User: The binder covers a patch of the target built from neighbouring strands, the loops beside them and a short stretch of helix. The target is a putative pre-16S rRNA nuclease from Pseudomonadota, and the binder is a 90-residue minibinder.

Target sequence: MPDNDQATPRTLLAFDFGLRRVGVAVGFPQTGTATPLQTIAWQSYDELWSRIAPLIQEWRPQRLLVGMPNLHSGEKHDLEKPIRRFAAQLEKRFDIATEFVDESYSSRDAEARLREIRRSGRKKKIDKTEIDRLAAALLIEQWMESRPPVSG

Starting binder sequence: ELRRFLAIYEEALQSDDVEALMEAYQHSKAVYYGYLKDALPPDLEARRDRFLQRVREVARSAPDGPDSAARRKAAIREMVALLRAYLAQQ

The two are predicted to dock like this:
């Protein structure tokens, strides 16, 4: 019965969390687009939150997505506990509903996409920070594909 | 894929739909940060600066004011010009 709180958000932010870098992307479900924004290199959690806060202020997302390896299989992953802590802090600090998205293949797909962009002549080499933020954009694409289309 | 985004902005500029213009404007900022900020050659810096100036004008103005759609369109036009110049060099 509780389905009226499930309205499709207009703007999403997604995070590909890592212990040294966090990839960030923004999504626009109404147009079906997901765009990499930046990669945050960080050394302390205080630094990380100070870097995320301006993104929340600028984009005003209505939903946050966090990649979780092995979400559907349930297999353990070294990053599971840090990812759960990161997601809990996001929701607590910013009061925005936060969801996990299975990221088992997102980094491989991100690398393949960057190789295609390089063949088109826009970039000459692959950068790990580009992979991180493109992986975050793929989380948004997966999230949008798992949803029924909004009528309209 | 930048060509697909360019088409989205060109279509939005022909529209009277306020929601579509707001979304295209936000999308144009995302494309700048995600694809262009670290990729622009020096000869496109003047176009980058014009786009960013329009973004600042939108941010400083009332979101529901009578000029809000025009300010968003101006920013989107600068993104179209920037993308066209960037793609022509590719």
């Amino acid at each position: 019965m509780p389905d009226n709180d499930q309205a499709t958000p207009r703007t999403l932010l997604a995070f590909d969390f890592g212990l040294r870098r966090v990839g960030v992307a923004v999504g626009f479900p109404q147009t079906g687009t997901a765009t990499p924004l930046q990669t945050i290199a960080w050394q302390s959690y205080d630094e990380l939150w100070s870097r995320i806060a301006p993104l929340i202020q600028e984009w005003r997302p209505q939903r946050l997505l966090v990649g979780m390896p092995n979400l559907h299989s349930g297999e353990k992953h070294d990053l599971e506990k840090p990812i759960r802590r990161f997601a809990a802090q996001l929701e607590k600090r910013f009061d925005i509903a936060t969801e996990f998205v299975d990221e088992s293949y997102s980094s491989r797909d991100a690398e393949a996409r960057l190789r295609e962009i390089r063949r088109s002549g826009r970039k000459k080499k692959i950068d790990k920070t580009e992979i991180d933020r493109l992986a975050a954009a793929l989380l948004i694409e997966q999230w949008m594909e798992s949803r029924p289309p909004v009528s309209g | 894929e930048l060509r697909r985004f360019l088409a989205i902005y060109e279509e939005a500029l022909q529209s009277d739909d306020v929601e579509a213009l707001m979304e295209a404007y936000q999308h144009s900022k995302a494309v700048y940060y995600g694809y262009l900020k670290d990729a622009l050659p020096p000869d496109l810096e003047a176009r980058r600066d014009r786009f960013l100036q329009r973004v600042r004008e939108v941010a400083r103005s009332a979101p529901d004011g009578p000029d809000s759609a025009a300010r968003r369109k101006a920013a989107i036009r600068e993104m179209v010009a920037l993308l066209r110049a960037y793609l022509a060099q590719q």

What does that patch offer, and how firm is the evidence?

Expert: The strands supply target V26, F28 and G32 to L37, the loops R10, Q30, T31 and R60, and the helix E58 and W59. So there are two aromatic rings, a run of small threonines, and charges at the margins. The binder's helix 2 does most of the covering. Structures and outcomes here are all computed; nobody has measured binding.

User: Take Y33F with G34A, neighbours on the binder's helix 2. How does that variant do?

Expert: Its predicted binding is weaker, so the starting design remains the baseline. There, binder Y33 lies against target W59, while G34 only grazes P36, L37 and R133. The model doesn't settle on a placement for the variant, so there are no new contacts to compare. Y33F removes just a hydroxyl and G34A adds just a methyl, and nothing shows which one matters.

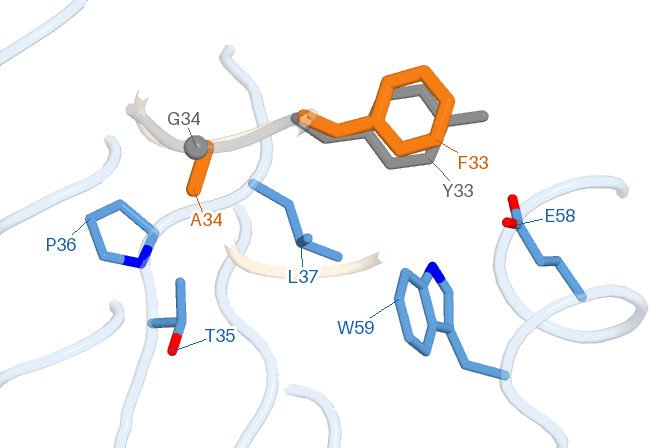
Y33F and G34A laid onto the earlier design's pose, near target T35, P36, L37, E58 and W59, with old side chains gray, new ones orange and target residues blue. The close-ups each come from a single predicted structure, whose polar contacts are dashed; the description keeps to bonds found in a majority of the models.

User: Next, Q26M and V31T on helix 2, plus R71Q on helix 4.

Expert: This combination is computed to be favorable, and it becomes the baseline. Binder M26 covers target F28 and W59, just as Q26 did. V31 loses a slight touch on target T35 when it becomes threonine, and residue 71 has no steady target contact before or after. A likely reason for the gain is that methionine is less polar than glutamine and suits the two aromatic rings better, though the three mutations are not separated.

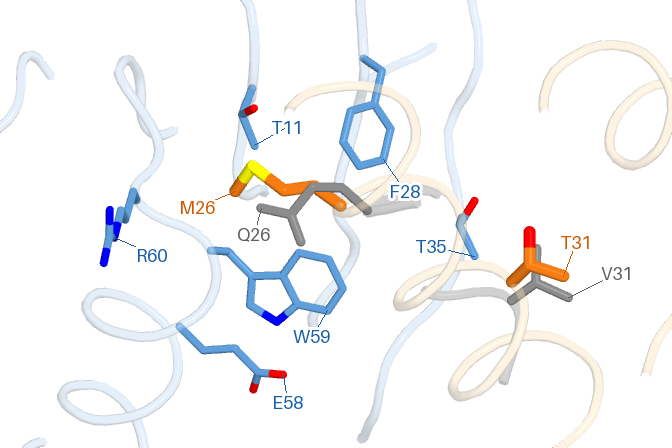
Q26M and V31T beside target T11, F28, T35, E58, W59 and R60.

User: What about H27D alone, one position along from M26?

Expert: It is predicted to impair binding severely, and the baseline stays. Binder H27 sits against target F28 and hydrogen-bonds to T33. With aspartate, the model finds no reliable placement, so the contacts can't explain the loss. The mutation does swap an aromatic ring for a smaller, negatively charged group.

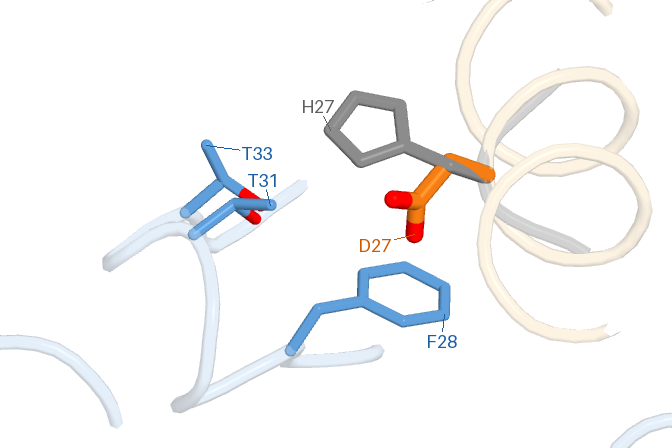
H27D laid onto the earlier design's pose, near target F28, T31 and T33.

User: And E23I, a turn earlier on the same helix?

Expert: Predicted binding is essentially unchanged, so the mutation is not carried forward. Binder E23 forms a salt bridge with target R10 and rests on Q30. I23 gives up the salt bridge but still lies along R10 and Q30, and it reaches F28 as well. Perhaps the added nonpolar contact offsets the lost charge pairing.

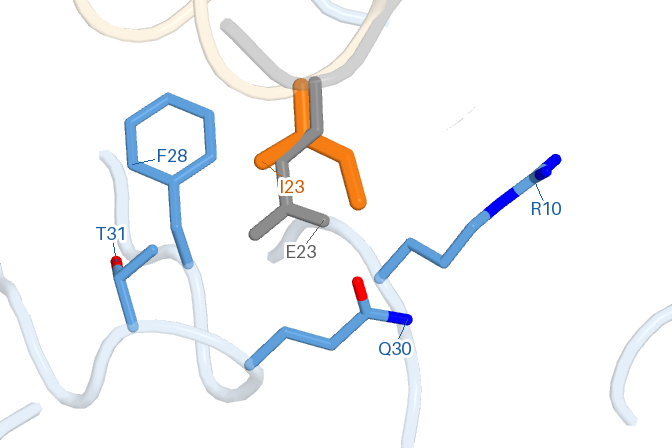
E23I beside target R10, F28, Q30 and T31.

User: Now M22Y together with Y33I, both on helix 2.

Expert: That pair is predicted to boost binding by a large margin, and it is the new baseline. Binder M22 had no steady partner, and Y22 merely grazes target R60. At position 33, isoleucine stays against W59, as tyrosine did, and adds L37. A compact nonpolar side chain plausibly fits that greasy spot, but the pair was tried together, so the credit is shared.

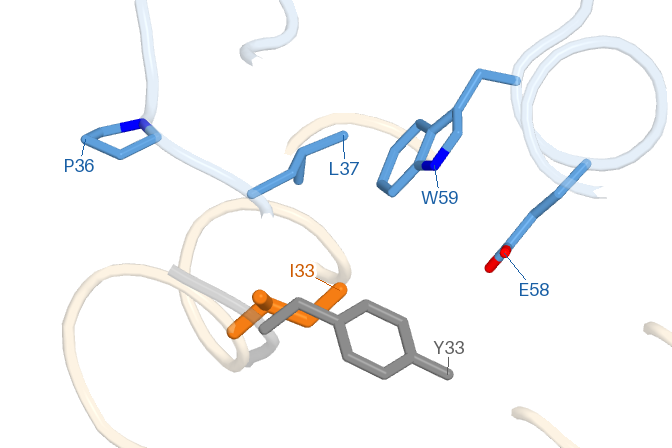
Y33I beside target P36, L37, E58 and W59.

User: Moving to helix 1, what does F5R do?

Expert: Predicted binding is stronger, and F5R joins the baseline. Binder F5 leaned on target T33. R5 instead hydrogen-bonds to T35 and to the backbone of A34, while binder A30 loses its contact with F28. As the only mutation here, F5R owns the gain; the likely reason is that arginine can hydrogen-bond to this polar stretch where phenylalanine's side chain cannot.

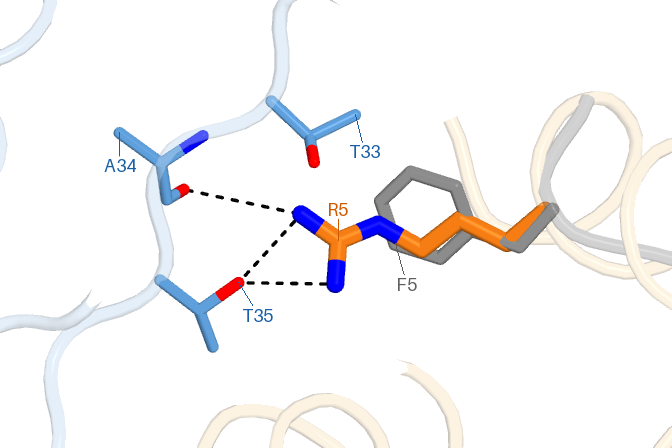
F5R beside target T33, A34 and T35.

User: Then a triple on helix 2: E19W, K29R and Y35N.

Expert: Predicted binding is much weaker, and the baseline holds. Binder W19 lies more fully on target R10 than E19 did. R29 keeps the salt bridge to E58 but loses K29's contact with W59, and N35 has only a faint touch on T35, where Y35 sat firmly. A30 regains F28. Lost cover over W59 and T35 may outweigh those gains, but the trio can't be untangled.

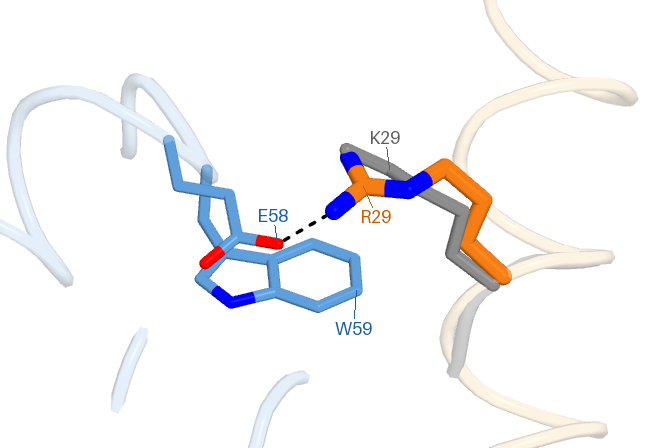
K29R beside target E58 and W59.

User: Another triple: E19Q, M26G and I33E.

Expert: It is computed to be strongly unfavorable, so nothing changes in the baseline. Binder G26 only skims target F28 and W59, which M26 covered well. E33 loses W59 and keeps a slight touch on L37, K29 also comes away from W59, and Y35 gains P36. Q19 grazes R10 much as E19 did. The probable cause is that nonpolar bulk has gone from around W59, though no single mutation can be blamed.

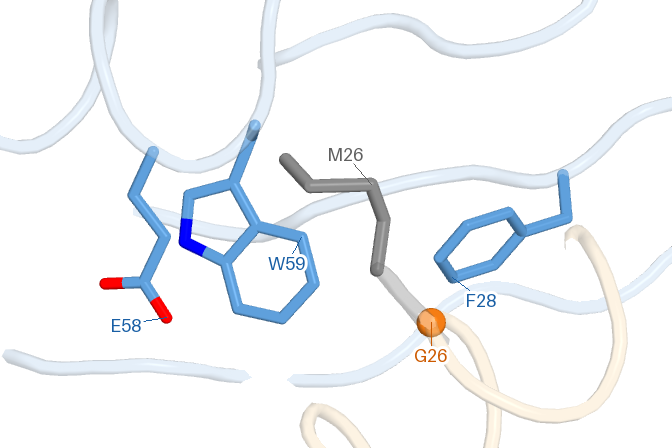
M26G beside target F28, E58 and W59.

User: How about E23I and H27D together, on the current baseline?

Expert: This time the outcome is favorable: binding is predicted to improve, and both mutations are carried forward. Binder I23 trades the salt bridge with target R10 for contact with R10, F28 and Q30. D27 stays against F28 and T33 and keeps hydrogen bonds to T31 and T33. Elsewhere, R5 now touches T33 and Y22 touches R10. H27D fared badly alone on an earlier baseline, so its effect seems to depend on its surroundings; the contacts don't show which change matters.

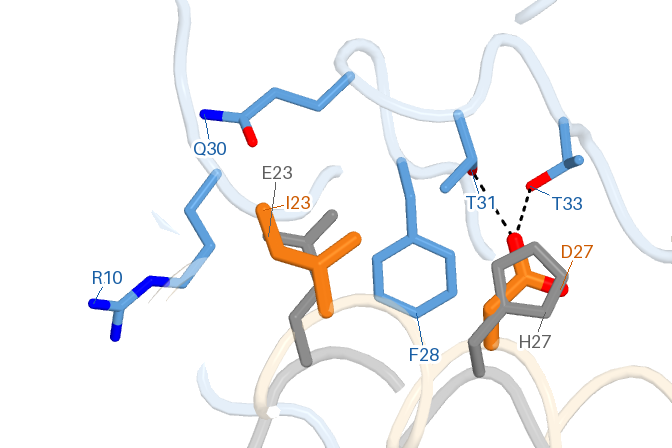
H27D and E23I beside target R10, F28, Q30, T31 and T33.

User: Try R5E on helix 1 with I23Y on helix 2.

Expert: The pair is predicted to diminish binding, and the baseline stands. Binder E5 loses R5's hydrogen bonds to target T35 and the A34 backbone, leaving light touches on T33 and T35. Y23 still lies on R10 and F28 but no longer on Q30, and Y22 drops away from R10. The missing hydrogen bonds are a plausible reason, though I23Y may contribute.

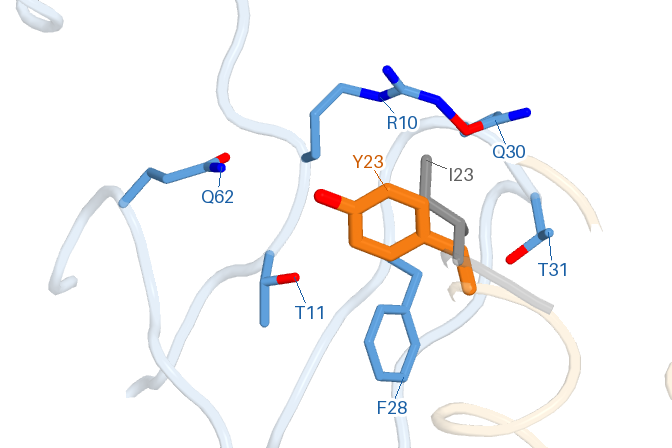
I23Y beside target R10, T11, F28, Q30, T31 and Q62.

User: A single mutation now: A30P, in the middle of helix 2.

Expert: It is predicted to impair binding badly, and it is dropped. Binder P30 actually keeps target T35 and W59 and adds V26. Yet I23 loses F28 and Y35 loses T35. Proline cannot make the usual helix backbone hydrogen bond, so it probably disturbs the helix that carries these neighbours.

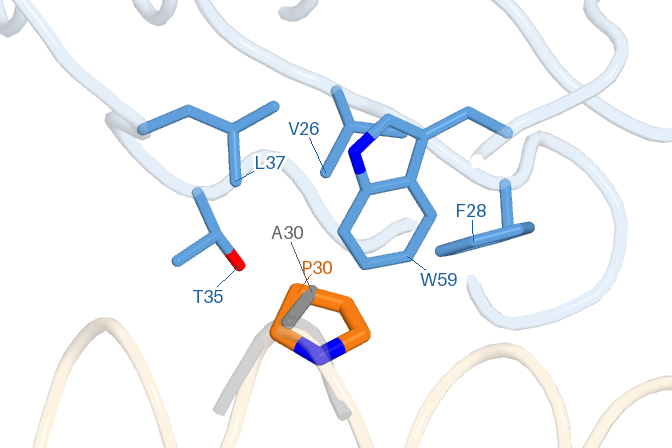
A30P beside target V26, F28, T35, L37 and W59.

User: And R5E with Y22F?

Expert: Predicted binding is far weaker, leaving the baseline as it was. In that baseline, binder R5 contacts target T33 and hydrogen-bonds to T35 and the A34 backbone, while Y22 rests on R10. The variant gets no dependable placement, so its own contacts are unknown. Reversing the charge at position 5 is the more drastic change, but the pair doesn't prove that it is the cause.

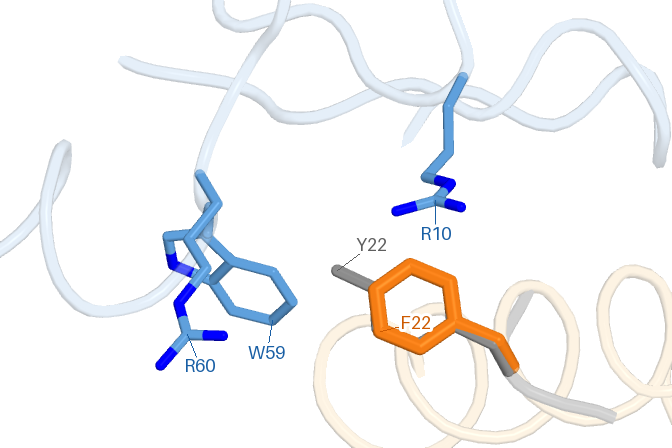
Y22F laid onto the earlier design's pose, near target R10, W59 and R60.

User: What happens with D27L and G34N?

Expert: Very little: predicted binding is about level, and the baseline is kept. Binder L27 stays on target F28 and T33 but loses D27's hydrogen bonds to T31 and T33. N34 sits more firmly on T35 and P36 than G34 did, while R5 loses T33 and Y35 loses T35. Gains and losses may simply cancel.

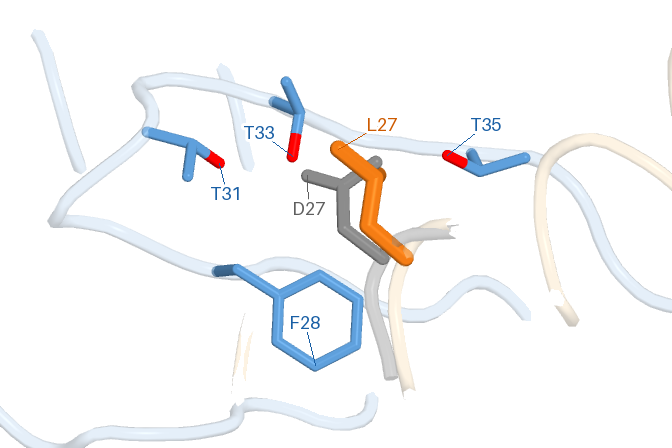
D27L beside target F28, T31, T33 and T35.

User: Consider D27T, I33L and Y35T, all on helix 2.

Expert: This variant is computed to be highly unfavorable and is not adopted. Binder T27 keeps target F28 but loses T33 and both hydrogen bonds. L33 holds W59 without L37, and T35 has no steady contact where Y35 met the target's own T35. Three positions lose contact at once, which probably explains the size of the drop but not each one's share.

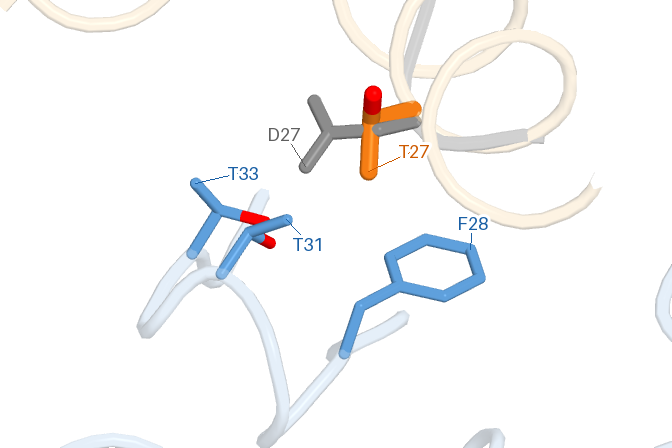
D27T beside target F28, T31 and T33.

User: And D27I with I33V?

Expert: Predicted binding barely moves, so the baseline is unchanged. Binder I27 lies on target F28 and T31 but gives up T33 and the hydrogen bonds. V33 keeps L37 and loses W59, and R5 loses T33. Both new side chains are nonpolar, which may partly make up for the lost contacts.

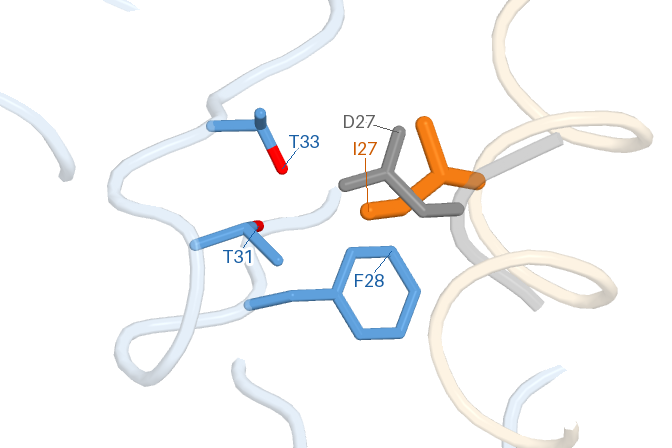
D27I beside target F28, T31 and T33.

User: Which design comes out best overall?

Expert: The one that took up E23I and H27D. Relative to the start it carries F5R, M22Y, E23I, Q26M, H27D, V31T, Y33I and R71Q, and its predicted binding is far stronger.

Final binder sequence: ELRRRLAIYEEALQSDDVEALYIAYMDSKATYIGYLKDALPPDLEARRDRFLQRVREVARSAPDGPDSAAQRKAAIREMVALLRAYLAQQ

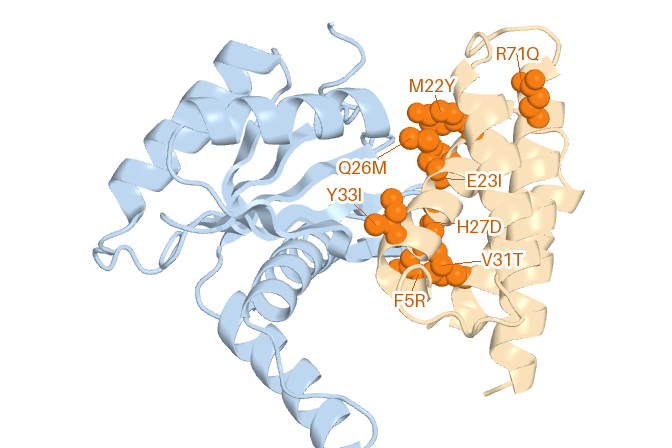
The whole final complex, with the target pale blue, the binder pale orange and the side chains that differ from the start shown as orange spheres.

User: So what does this target want from a binder?

Expert: The predictions favor a helix that lays nonpolar side chains over target F28, W59 and L37. On the binder, M26 and I33 do this, with A30 small between them. Valine at 33 looks tolerable alongside D27I, whereas M26G and I33E appear together in a poor variant. Proline at 30 is the clearest thing to avoid, since it was tried alone.

Position 5 favors arginine, which hydrogen-bonds around target A34 and T35; glutamate there features in two losing pairs. K29 suits the spot between E58 and W59, pairing with the acid while covering the ring. Y35 belongs near target T35, as the variants that shrink it do badly, though always with other mutations.

Positions 23 and 27 are more forgiving. At 23, glutamate can pair with target R10 or isoleucine can reach F28, with little predicted difference when tested alone. At 27, aspartate works in the final setting but not in an earlier one, and leucine or isoleucine comes out level there in paired variants. A mutation here is best judged again whenever its neighbours change.